# Mutations at the interface of a minibinder and a GTP-binding protein

The target, a GTP-binding protein: MRKNAYIINQLSYRNAMSAIENVPDEEPKPAYIFKICLIGNGGVGKTCIARRLCFDTFEANTRLTIGIDFYTWDVPIIVNGKETFLRLSIWDFGGQEQFKKMFSYYIGGANGIFLVFSLYNLNNTLLGLDWWNDHLKKLHHENTPKILVGCKYDLVKEEKKKVNELVIENFRKKHNTIPYYKTSSKENYNIHEIFLDMTKKILDVNNFDYDEILSSK

The starting design, a 71-residue minibinder: MDDLLEDLLEILQEIAKTGSVDELKEAIKEGFDELMEEAEEEGVSDEEIARYVNEFGMYGQELIIYAKRRQ

In silico complex, binder last:
């Protein structure tokens, strides 16, 4: 099923391109397309992560995401000795309660999942991820690569860092010691790194052929 | 469901050729709503609904990439 979802995504790409007149002759095709979902409460910084990655920009007063927004990021790789690229299809969900009913449909086919909370508003936003993570188990995504992401690290006061780490570690223990990164979209800290790590996890877990991911550090 | 998906994809293709990226994004959001309403009325399994949603979203995203390069 999950390999078929990956193959279906590639077929959908070909169908879209074949129907469009005047596709550039030299337009390269990705070797792989992976669906990555950003999940978390509204206002935690999910959209800021995607915008920093894709546009190298930051806006302090981002609007709440309504529904779904899409972003892409192409990762250069070597496969069978040839330079090519992998395309990440990034689905940025609104974290509002009315959209939780539709979650089971939108997560379908996800190859990787970011569980995002705010280090600035840790208690409200980290605990909100319990519902998401429990629901992912019911939807057969318990083995889908996941990374826990704490945003807005630049806003965390020094005296709170020790207590924050204890709370986060307790959450991780409840959820299979999920890999964890601190990030700052404002400071462009660990943004590329989480997507590169996720890419590698997806490639390895599914035993896809590749030689090297070229975007390191 | 297959007929609806095909109709929606044809609409997105036309918008990608002639419309703005914002118009395309709005059509994608409306298409999600239509797919879920039709799937609920037909009693399609949750697994099948997820497949239709995923295919539609991935297709729409590739059309957004095309539309951005055209503009």
């Amino acid at each position: 099923m999950r390999k078929n979802a990956y193959i279906i995504n590639q077929l959908s790409y070909r169908n879209a391109m074949s129907a469009i007149e005047n596709v550039p002759d030299e337009e390269p095709k990705p070797a792989y397309i992976f669906k990555i979902c950003l999940i978390g409460n509204g206002g935690v910084g999910k959209t800021c992560i995607a915008r920093r990655l894709c546009f190298d920009t930051f806006e302090a007063n981002t609007r709440l995401t309504i529904g779904i927004d899409f972003y892409t990021w192409d990762v250069p790789i070597i496969v069978n000795g040839k330079e090519t690229f992998l395309r990440l299809s990034i689905w940025d969900f609104g974290g509002q309660e009315q959209f939780k009913k539709m979650f089971s449909y939108y997560i379908g086919g996800a190859n990787g999942i970011f569980l995002v909370f705010s280090l600035y508003n840790l208690n409200n936003t980290l605990l909100g991820l319990d519902w998401w993570n429990d629901h992912l188990k019911k939807l057969h995504h318990e083995n889908t690569p996941k990374i826990l992401v704490g945003c807005k690290y630049d806003l965390v006061k020094e005296e709170k860092k020790k207590v924050n780490e204890l709370v986060i570690e307790n959450f991780r223990k409840k959820h299979n010691t999920i890999p964890y990164y601190k990030t700052s979209s404002k400071e462009n800290y660990n943004i590329h790194e989480i997507f590169l790590d996720m890419t590698k996890k997806i490639l390895d877990v599914n035993n896809f052929d590749y030689d090297e991911i070229l975007s390191s550090k | 469901m297959d007929d609806l998906l095909e109709d929606l994809l044809e609409i997105l293709q036309e918008i990608a050729k002639t419309g703005s990226v914002d118009e395309l994004k709005e059509a994608i959001k409306e298409g999600f709503d239509e797919l879920m309403e039709e799937a609920e009325e037909e009693g399609v399994s949750d697994e099948e609904i997820a497949r239709y949603v995923n295919e539609f979203g991935m297709y729409g995203q590739e059309l957004i990439i095309y539309a951005k390069r055209r503009q």

The site spans the target's N-terminal helix (Asn9 to Ala19), a sheet surface bearing Phe70, Arg87, Ser89 and Trp91, and a helical patch at Met102, Tyr105 and Tyr106. The starting binder covers it mainly with helices 2 and 3. All structures and binding effects described here are computed predictions, not measurements. Each mutant is made from the running best and compared with it.

## 1. K17V

Against the target, K17V makes for an essentially unchanged binder in the prediction. Lys17, in binder helix 1, only grazes target Ala19, Ile20 and Glu21, and valine keeps no lasting contact, so there is probably little to lose. The starting design remains the running best.

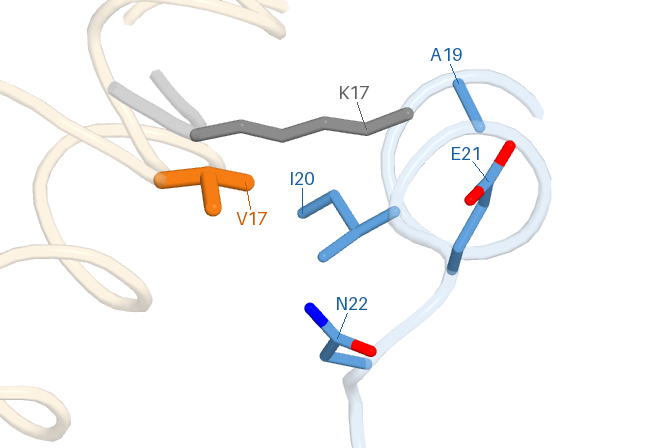
K17V beside target Ala19, Ile20 and Glu21, with the old side chain gray, the new one orange and target residues blue. Dashes in these pictures mark polar contacts in a single prediction; the description keeps to bonds found in a majority of the models.

## 2. Q61Y+R69G

Predicted engagement of the target by Q61Y+R69G wanes sharply. In binder helix 3, Gln61 hydrogen-bonds to target Ser89 and the Tyr71 backbone, while Arg69 forms a salt bridge with target Glu27. The mutant cannot be placed reliably on the target. Losing these polar links is a plausible cause, though either mutation could be responsible.

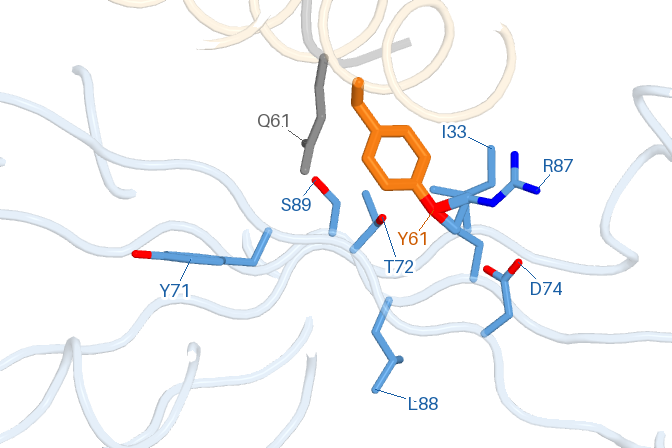
Q61Y among target residues including Tyr71, Thr72, Arg87 and Ser89.

## 3. K17S

Mutant K17S shows no real change in predicted affinity. Serine, like valine, gives up the lysine's glancing contact with target Ala19 to Glu21. Since polar and nonpolar replacements fare alike, binder position 17 appears to contribute little.

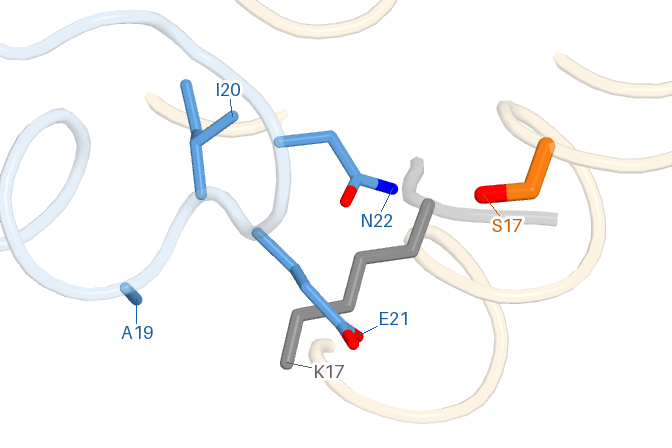
K17S beside target Ala19, Ile20, Glu21 and Asn22.

## 4. V53R

For V53R, predicted binding is far down. Val53, in binder helix 3, rests against target Tyr105 and Tyr106, and the arginine mutant has no dependable bound arrangement. A long, charged side chain probably cannot be buried against this aromatic surface.

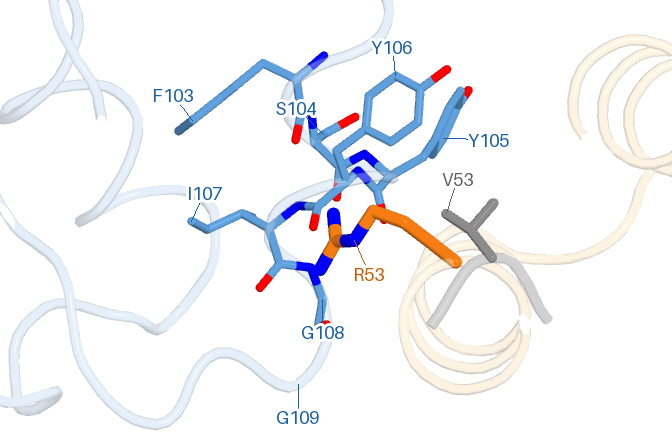
V53R laid onto the earlier design's pose, with target residues Phe103 to Gly109.

## 5. D3G+D33F

D3G+D33F makes for a better predicted binder and becomes the running best. In binder helix 2, Asp33 only brushes target Met102, whereas Phe33 lies against target Phe99. Binder Glu62 also gains contact with target Ala16. Position 3, in helix 1, has no stable contact before or after, so the new aromatic pairing is the likelier cause, although it is not tested alone.

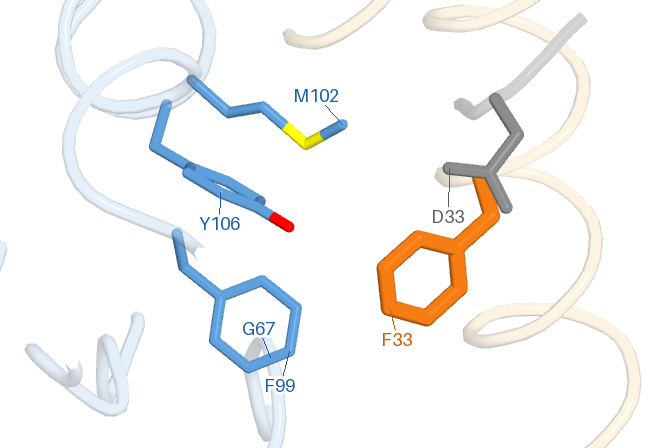
D33F with target Gly67, Phe99, Met102 and Tyr106.

## 6. F32I+M36L

Modelled engagement by F32I+M36L persists about unchanged, and the pair is not kept. In binder helix 2, Phe32 contacts target Ile68, Phe70 and Trp91, while Ile32 meets Tyr106 instead. Leu36 retains the methionine's target partners, Met102 and Tyr105. This nonpolar patch seems to accept more than one hydrophobic combination.

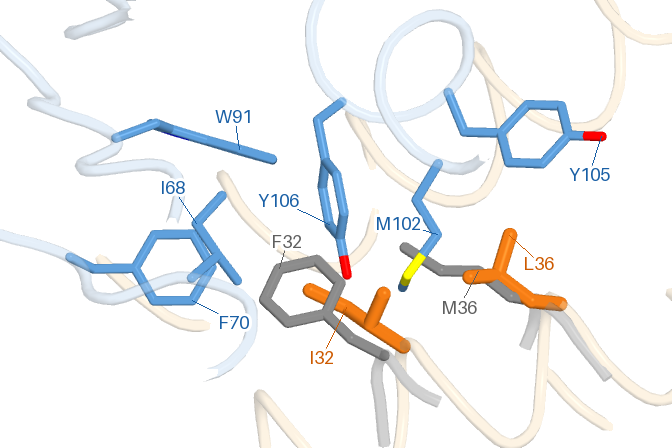
F32I+M36L with target Ile68, Phe70, Trp91, Met102, Tyr105 and Tyr106.

## 7. V53L

Mutant V53L shows a loss in predicted affinity. Leucine touches target Tyr105 as valine does, but binder Tyr66 loses target Ile20 further along helix 3. Together with V53R, this suggests that position 53 has little room for anything larger than valine.

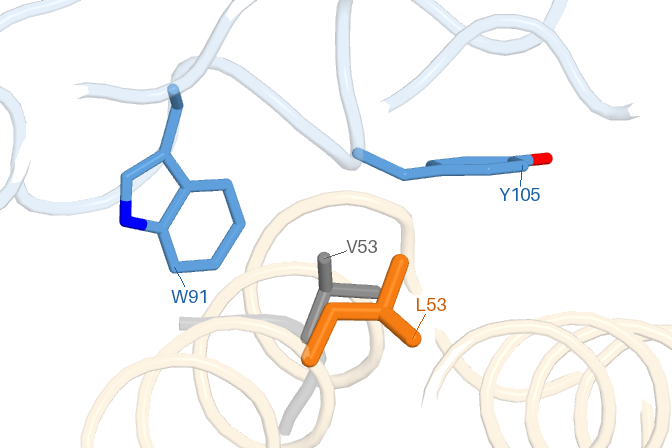
V53L with target Trp91 and Tyr105.

## 8. I49M+M58F

For I49M+M58F, computed binding is up, and both helix 3 mutations are carried forward. Met49 keeps the isoleucine's contact with target Tyr105. Phe58 retains target Asn9, Ser12 and Ser89, and exchanges Trp91 for Tyr13 and Ile33. Binder Asn54 gains a hydrogen bond to the target backbone at Gly108, while Gln61 loses its own at Tyr71. The ring may better fill the space between the target's helix and sheet, but neither mutation is isolated.

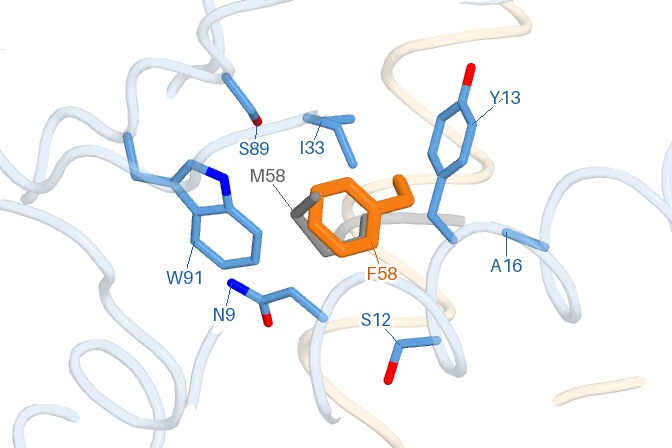
M58F among target residues including Asn9, Ser12, Tyr13, Ile33 and Trp91.

## 9. G57V

Against the target, G57V makes for a better binder in the model and joins the running best. Gly57, in binder helix 3, scarcely reaches target Phe70 and Trp91, whereas valine sits against both rings, probably filling a hydrophobic gap. Binder Lys29 also gains target Asp69, and binder Arg51 gains a backbone hydrogen bond with target Ser12.

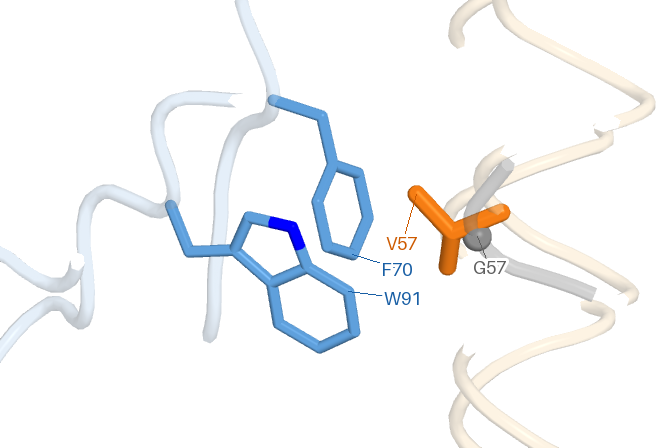
G57V with target Phe70 and Trp91.

## 10. A50S+Y59A

Predicted engagement by A50S+Y59A holds about steady, and the running best stands. In binder helix 3, Ser50 lies against target Gly108 as alanine does. Ala59 keeps target Ala16 but gives up the tyrosine's contacts with Ala19 and Ile20. The ring may be dispensable, or new contacts from binder Gln13 to target Ile20 and Val23 may compensate.

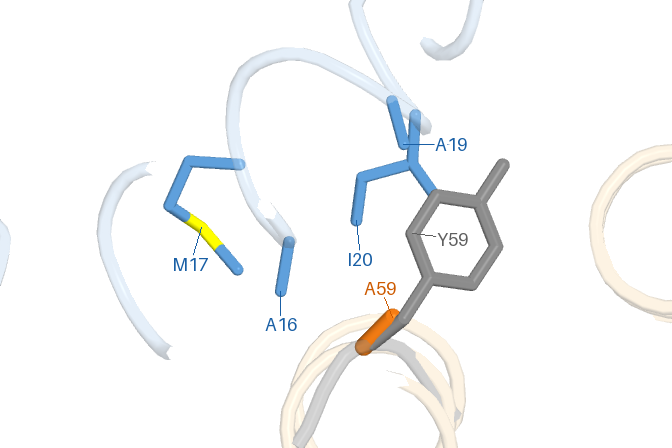
Y59A with target Ala16, Met17, Ala19 and Ile20.

## 11. F33N+R51H

Mutant F33N+R51H shows a loss in computed affinity. In the running best, binder Phe33 nestles among target Gly67, Ile68, Phe99 and Met102, and Arg51 has its backbone hydrogen bond with target Ser12. Neither replacement holds a contact. Small, polar asparagine probably suits the nonpolar patch poorly, though R51H may share the cost.

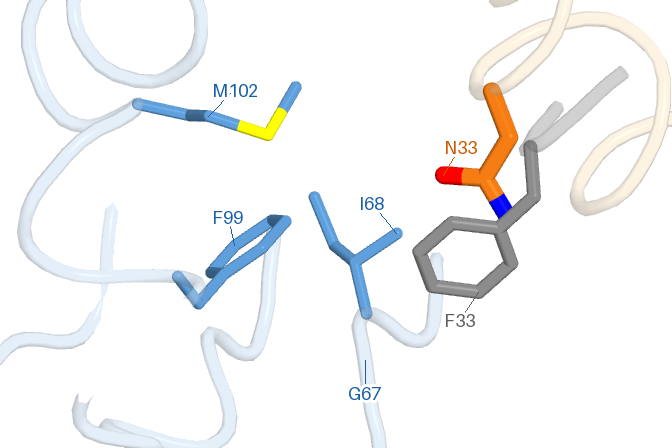
F33N with target Gly67, Ile68, Phe99 and Met102.

## 12. Q13G+F33H

For Q13G+F33H, predicted binding is down. Gly13, in binder helix 1, loses the glutamine's contact with target Glu21. His33 leaves the Phe99 patch and only skims target Ile66. A polar ring seems a poor substitute for phenylalanine, although glycine could also contribute by loosening its helix.

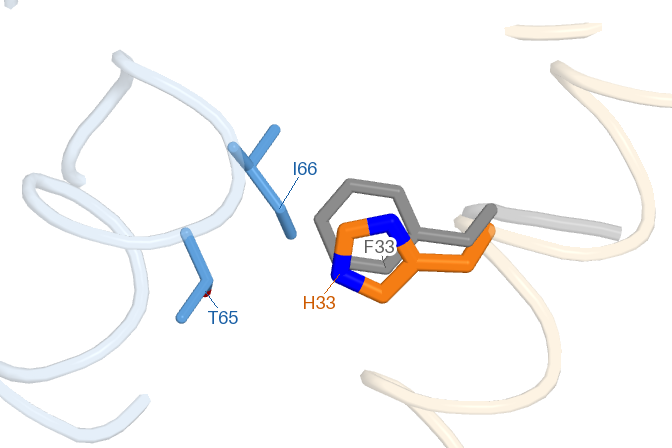
F33H with target Thr65 and Ile66, the old binder laid onto the new pose.

## 13. E62F+L63F

E62F+L63F makes for a far worse predicted binder. Glu62, in binder helix 3, hydrogen-bonds to target Tyr13 and forms a salt bridge with Arg87. Phe62 can do neither and rests on target Ile20 and Val23. Phe63 trades the leucine's contact with target Ile20 for a faint one with Val23, and the binder changes position. Loss of the polar anchor is a likely cause, but added bulk at 63 may also matter.

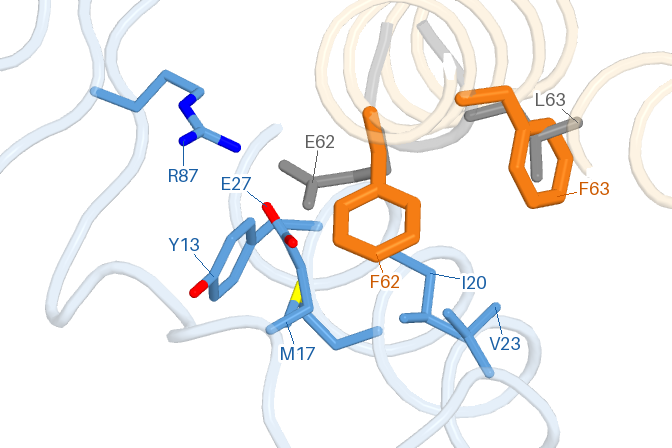
E62F+L63F among target residues including Tyr13, Ile20, Val23 and Arg87.

## 14. M36V+Y66W

Computed engagement by M36V+Y66W persists at about the same level, so neither mutation is kept. Binder Val36 still meets target Met102 and Tyr105, as methionine and leucine do. Trp66, late in binder helix 3, retains the tyrosine's contacts with target Val23 and Glu27 but loses Ile20. Both positions appear tolerant.

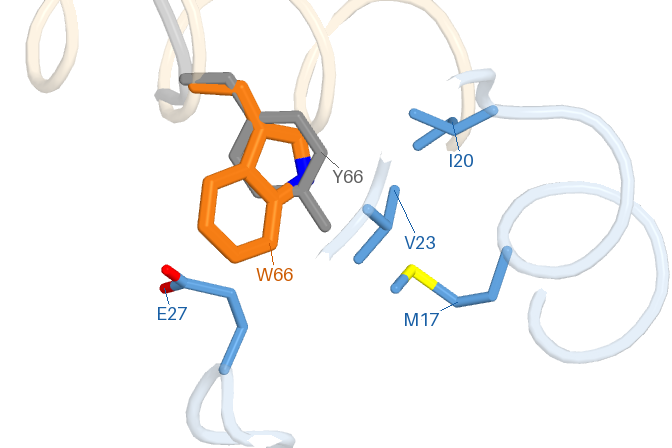
Y66W with target Met17, Ile20, Val23 and Glu27.

## 15. Y66R

Mutant Y66R shows no appreciable change in predicted affinity. Arginine keeps target Ile20 but not Val23 or Glu27, so a ring seems unnecessary here. Binder Glu62 also loses its hydrogen bond to target Tyr13, which suggests that this bond alone does not account for the E62F+L63F result.

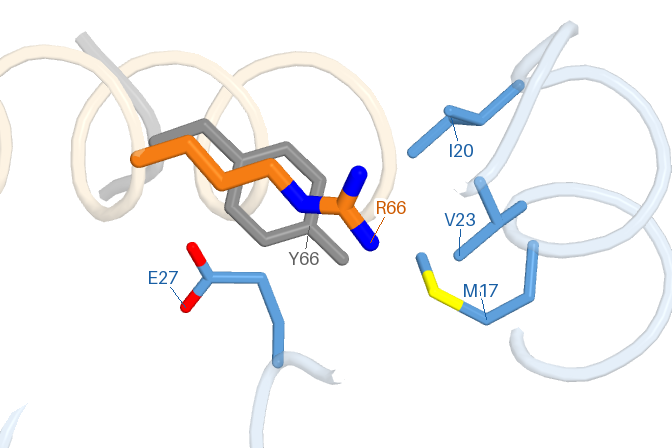
Y66R with target Met17, Ile20, Val23 and Glu27.

## 16. D46A

For D46A, modelled binding is about flat. Asp46, at the start of binder helix 3, makes only marginal contact with target Ser104, Tyr105 and Leu139, and alanine stays near the first two. The charge apparently adds little at this edge of the site.

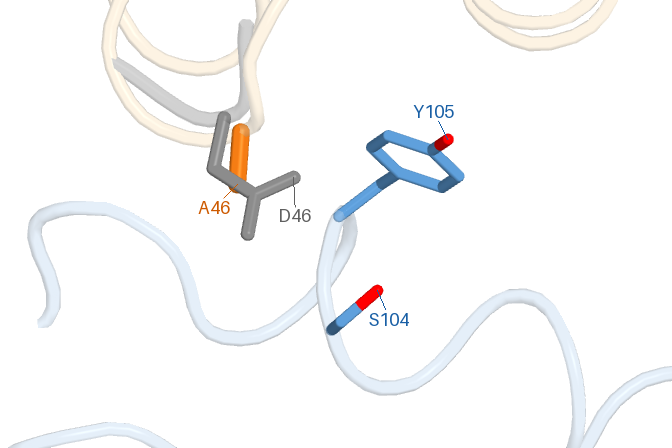
D46A with target Ser104 and Tyr105, the old binder laid onto the new pose.

## 17. F32W+F58N

Against the target, F32W+F58N is predicted to make a far worse binder. Trp32 keeps the phenylalanine's partners and adds target Met102 and Tyr106. Asn58 retains only target Ile33, losing Asn9, Ser12, Tyr13 and Ser89. The binder moves, and its Asn54 loses a hydrogen bond to target Asn9. The vacated space at 58 is a plausible cause, though the bulkier Trp32 may also displace the binder.

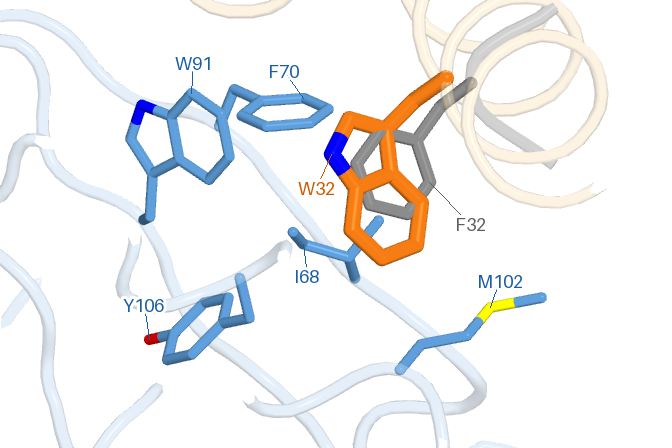
F32W with target Ile68, Phe70, Trp91, Met102 and Tyr106.

## 18. Q13Y+F58Y

Predicted engagement by Q13Y+F58Y wanes. Binder position 13 switches from target Glu21 to Ala19, and Tyr58 keeps only Ile33 of the phenylalanine's target partners. The binder again settles differently and loses the bond from its Asn54 to target Asn9. The space around position 58 may not accommodate a hydroxyl, but an effect of Q13Y cannot be excluded.

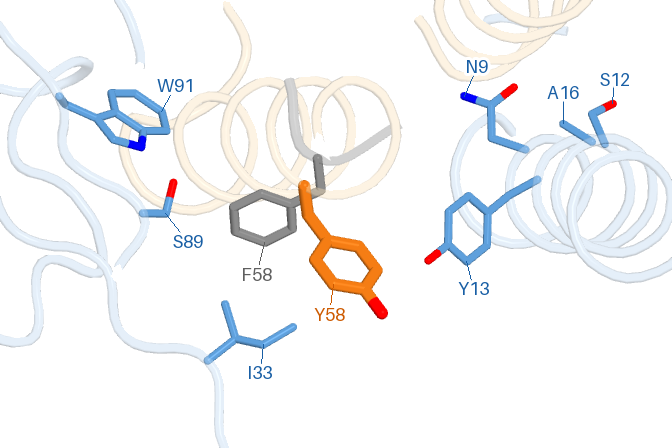
F58Y among target residues including Asn9, Ser12, Tyr13, Ile33 and Ser89.

## The final design and what the target favors

The overall best is mutant 9, which carries D3G+D33F+I49M+G57V+M58F. It is predicted to bind far better than the start, and its interface is modelled with confidence.

Its sequence: MDGLLEDLLEILQEIAKTGSVDELKEAIKEGFFELMEEAEEEGVSDEEMARYVNEFVFYGQELIIYAKRRQ

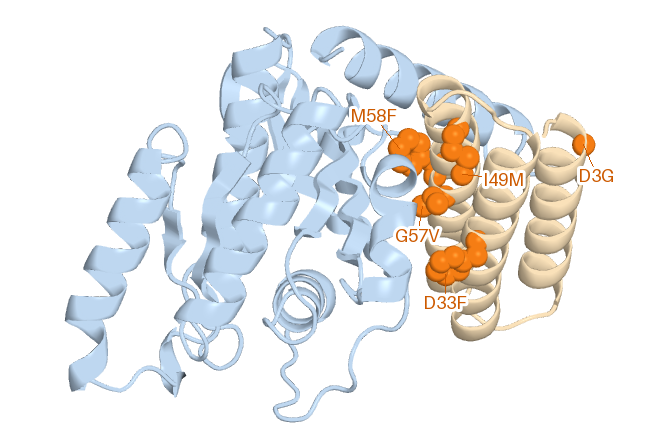
The final complex, with the target pale blue, the binder pale orange and side chains that differ from the start as orange spheres.

The predictions favor a closely fitted hydrophobic core. The clearest evidence is for valine at binder position 57, against target Phe70 and Trp91, and for valine over leucine or arginine at 53. Phenylalanine appears preferred at binder position 33, beside target Phe99 and Met102, and at 58, between target Tyr13 and Ile33, although both inferences rest on paired mutations. Binder positions 32 and 36 accept some other nonpolar side chains.

Around this core, the favored design keeps polar partners for the target's polar groups: binder Asn54 for Asn9 and Lys35, Gln61 for Ser89, Glu62 for Arg87, and Arg69 for Glu27. None of these is tested alone. Binder positions 17, 46, 50, 59 and 66 tolerate the replacements tried.

The predictions disfavor added bulk or charge at binder position 53, designs with polar side chains at 33 or 58, and designs that exchange the polar anchors at 61 or 62 for aromatic rings.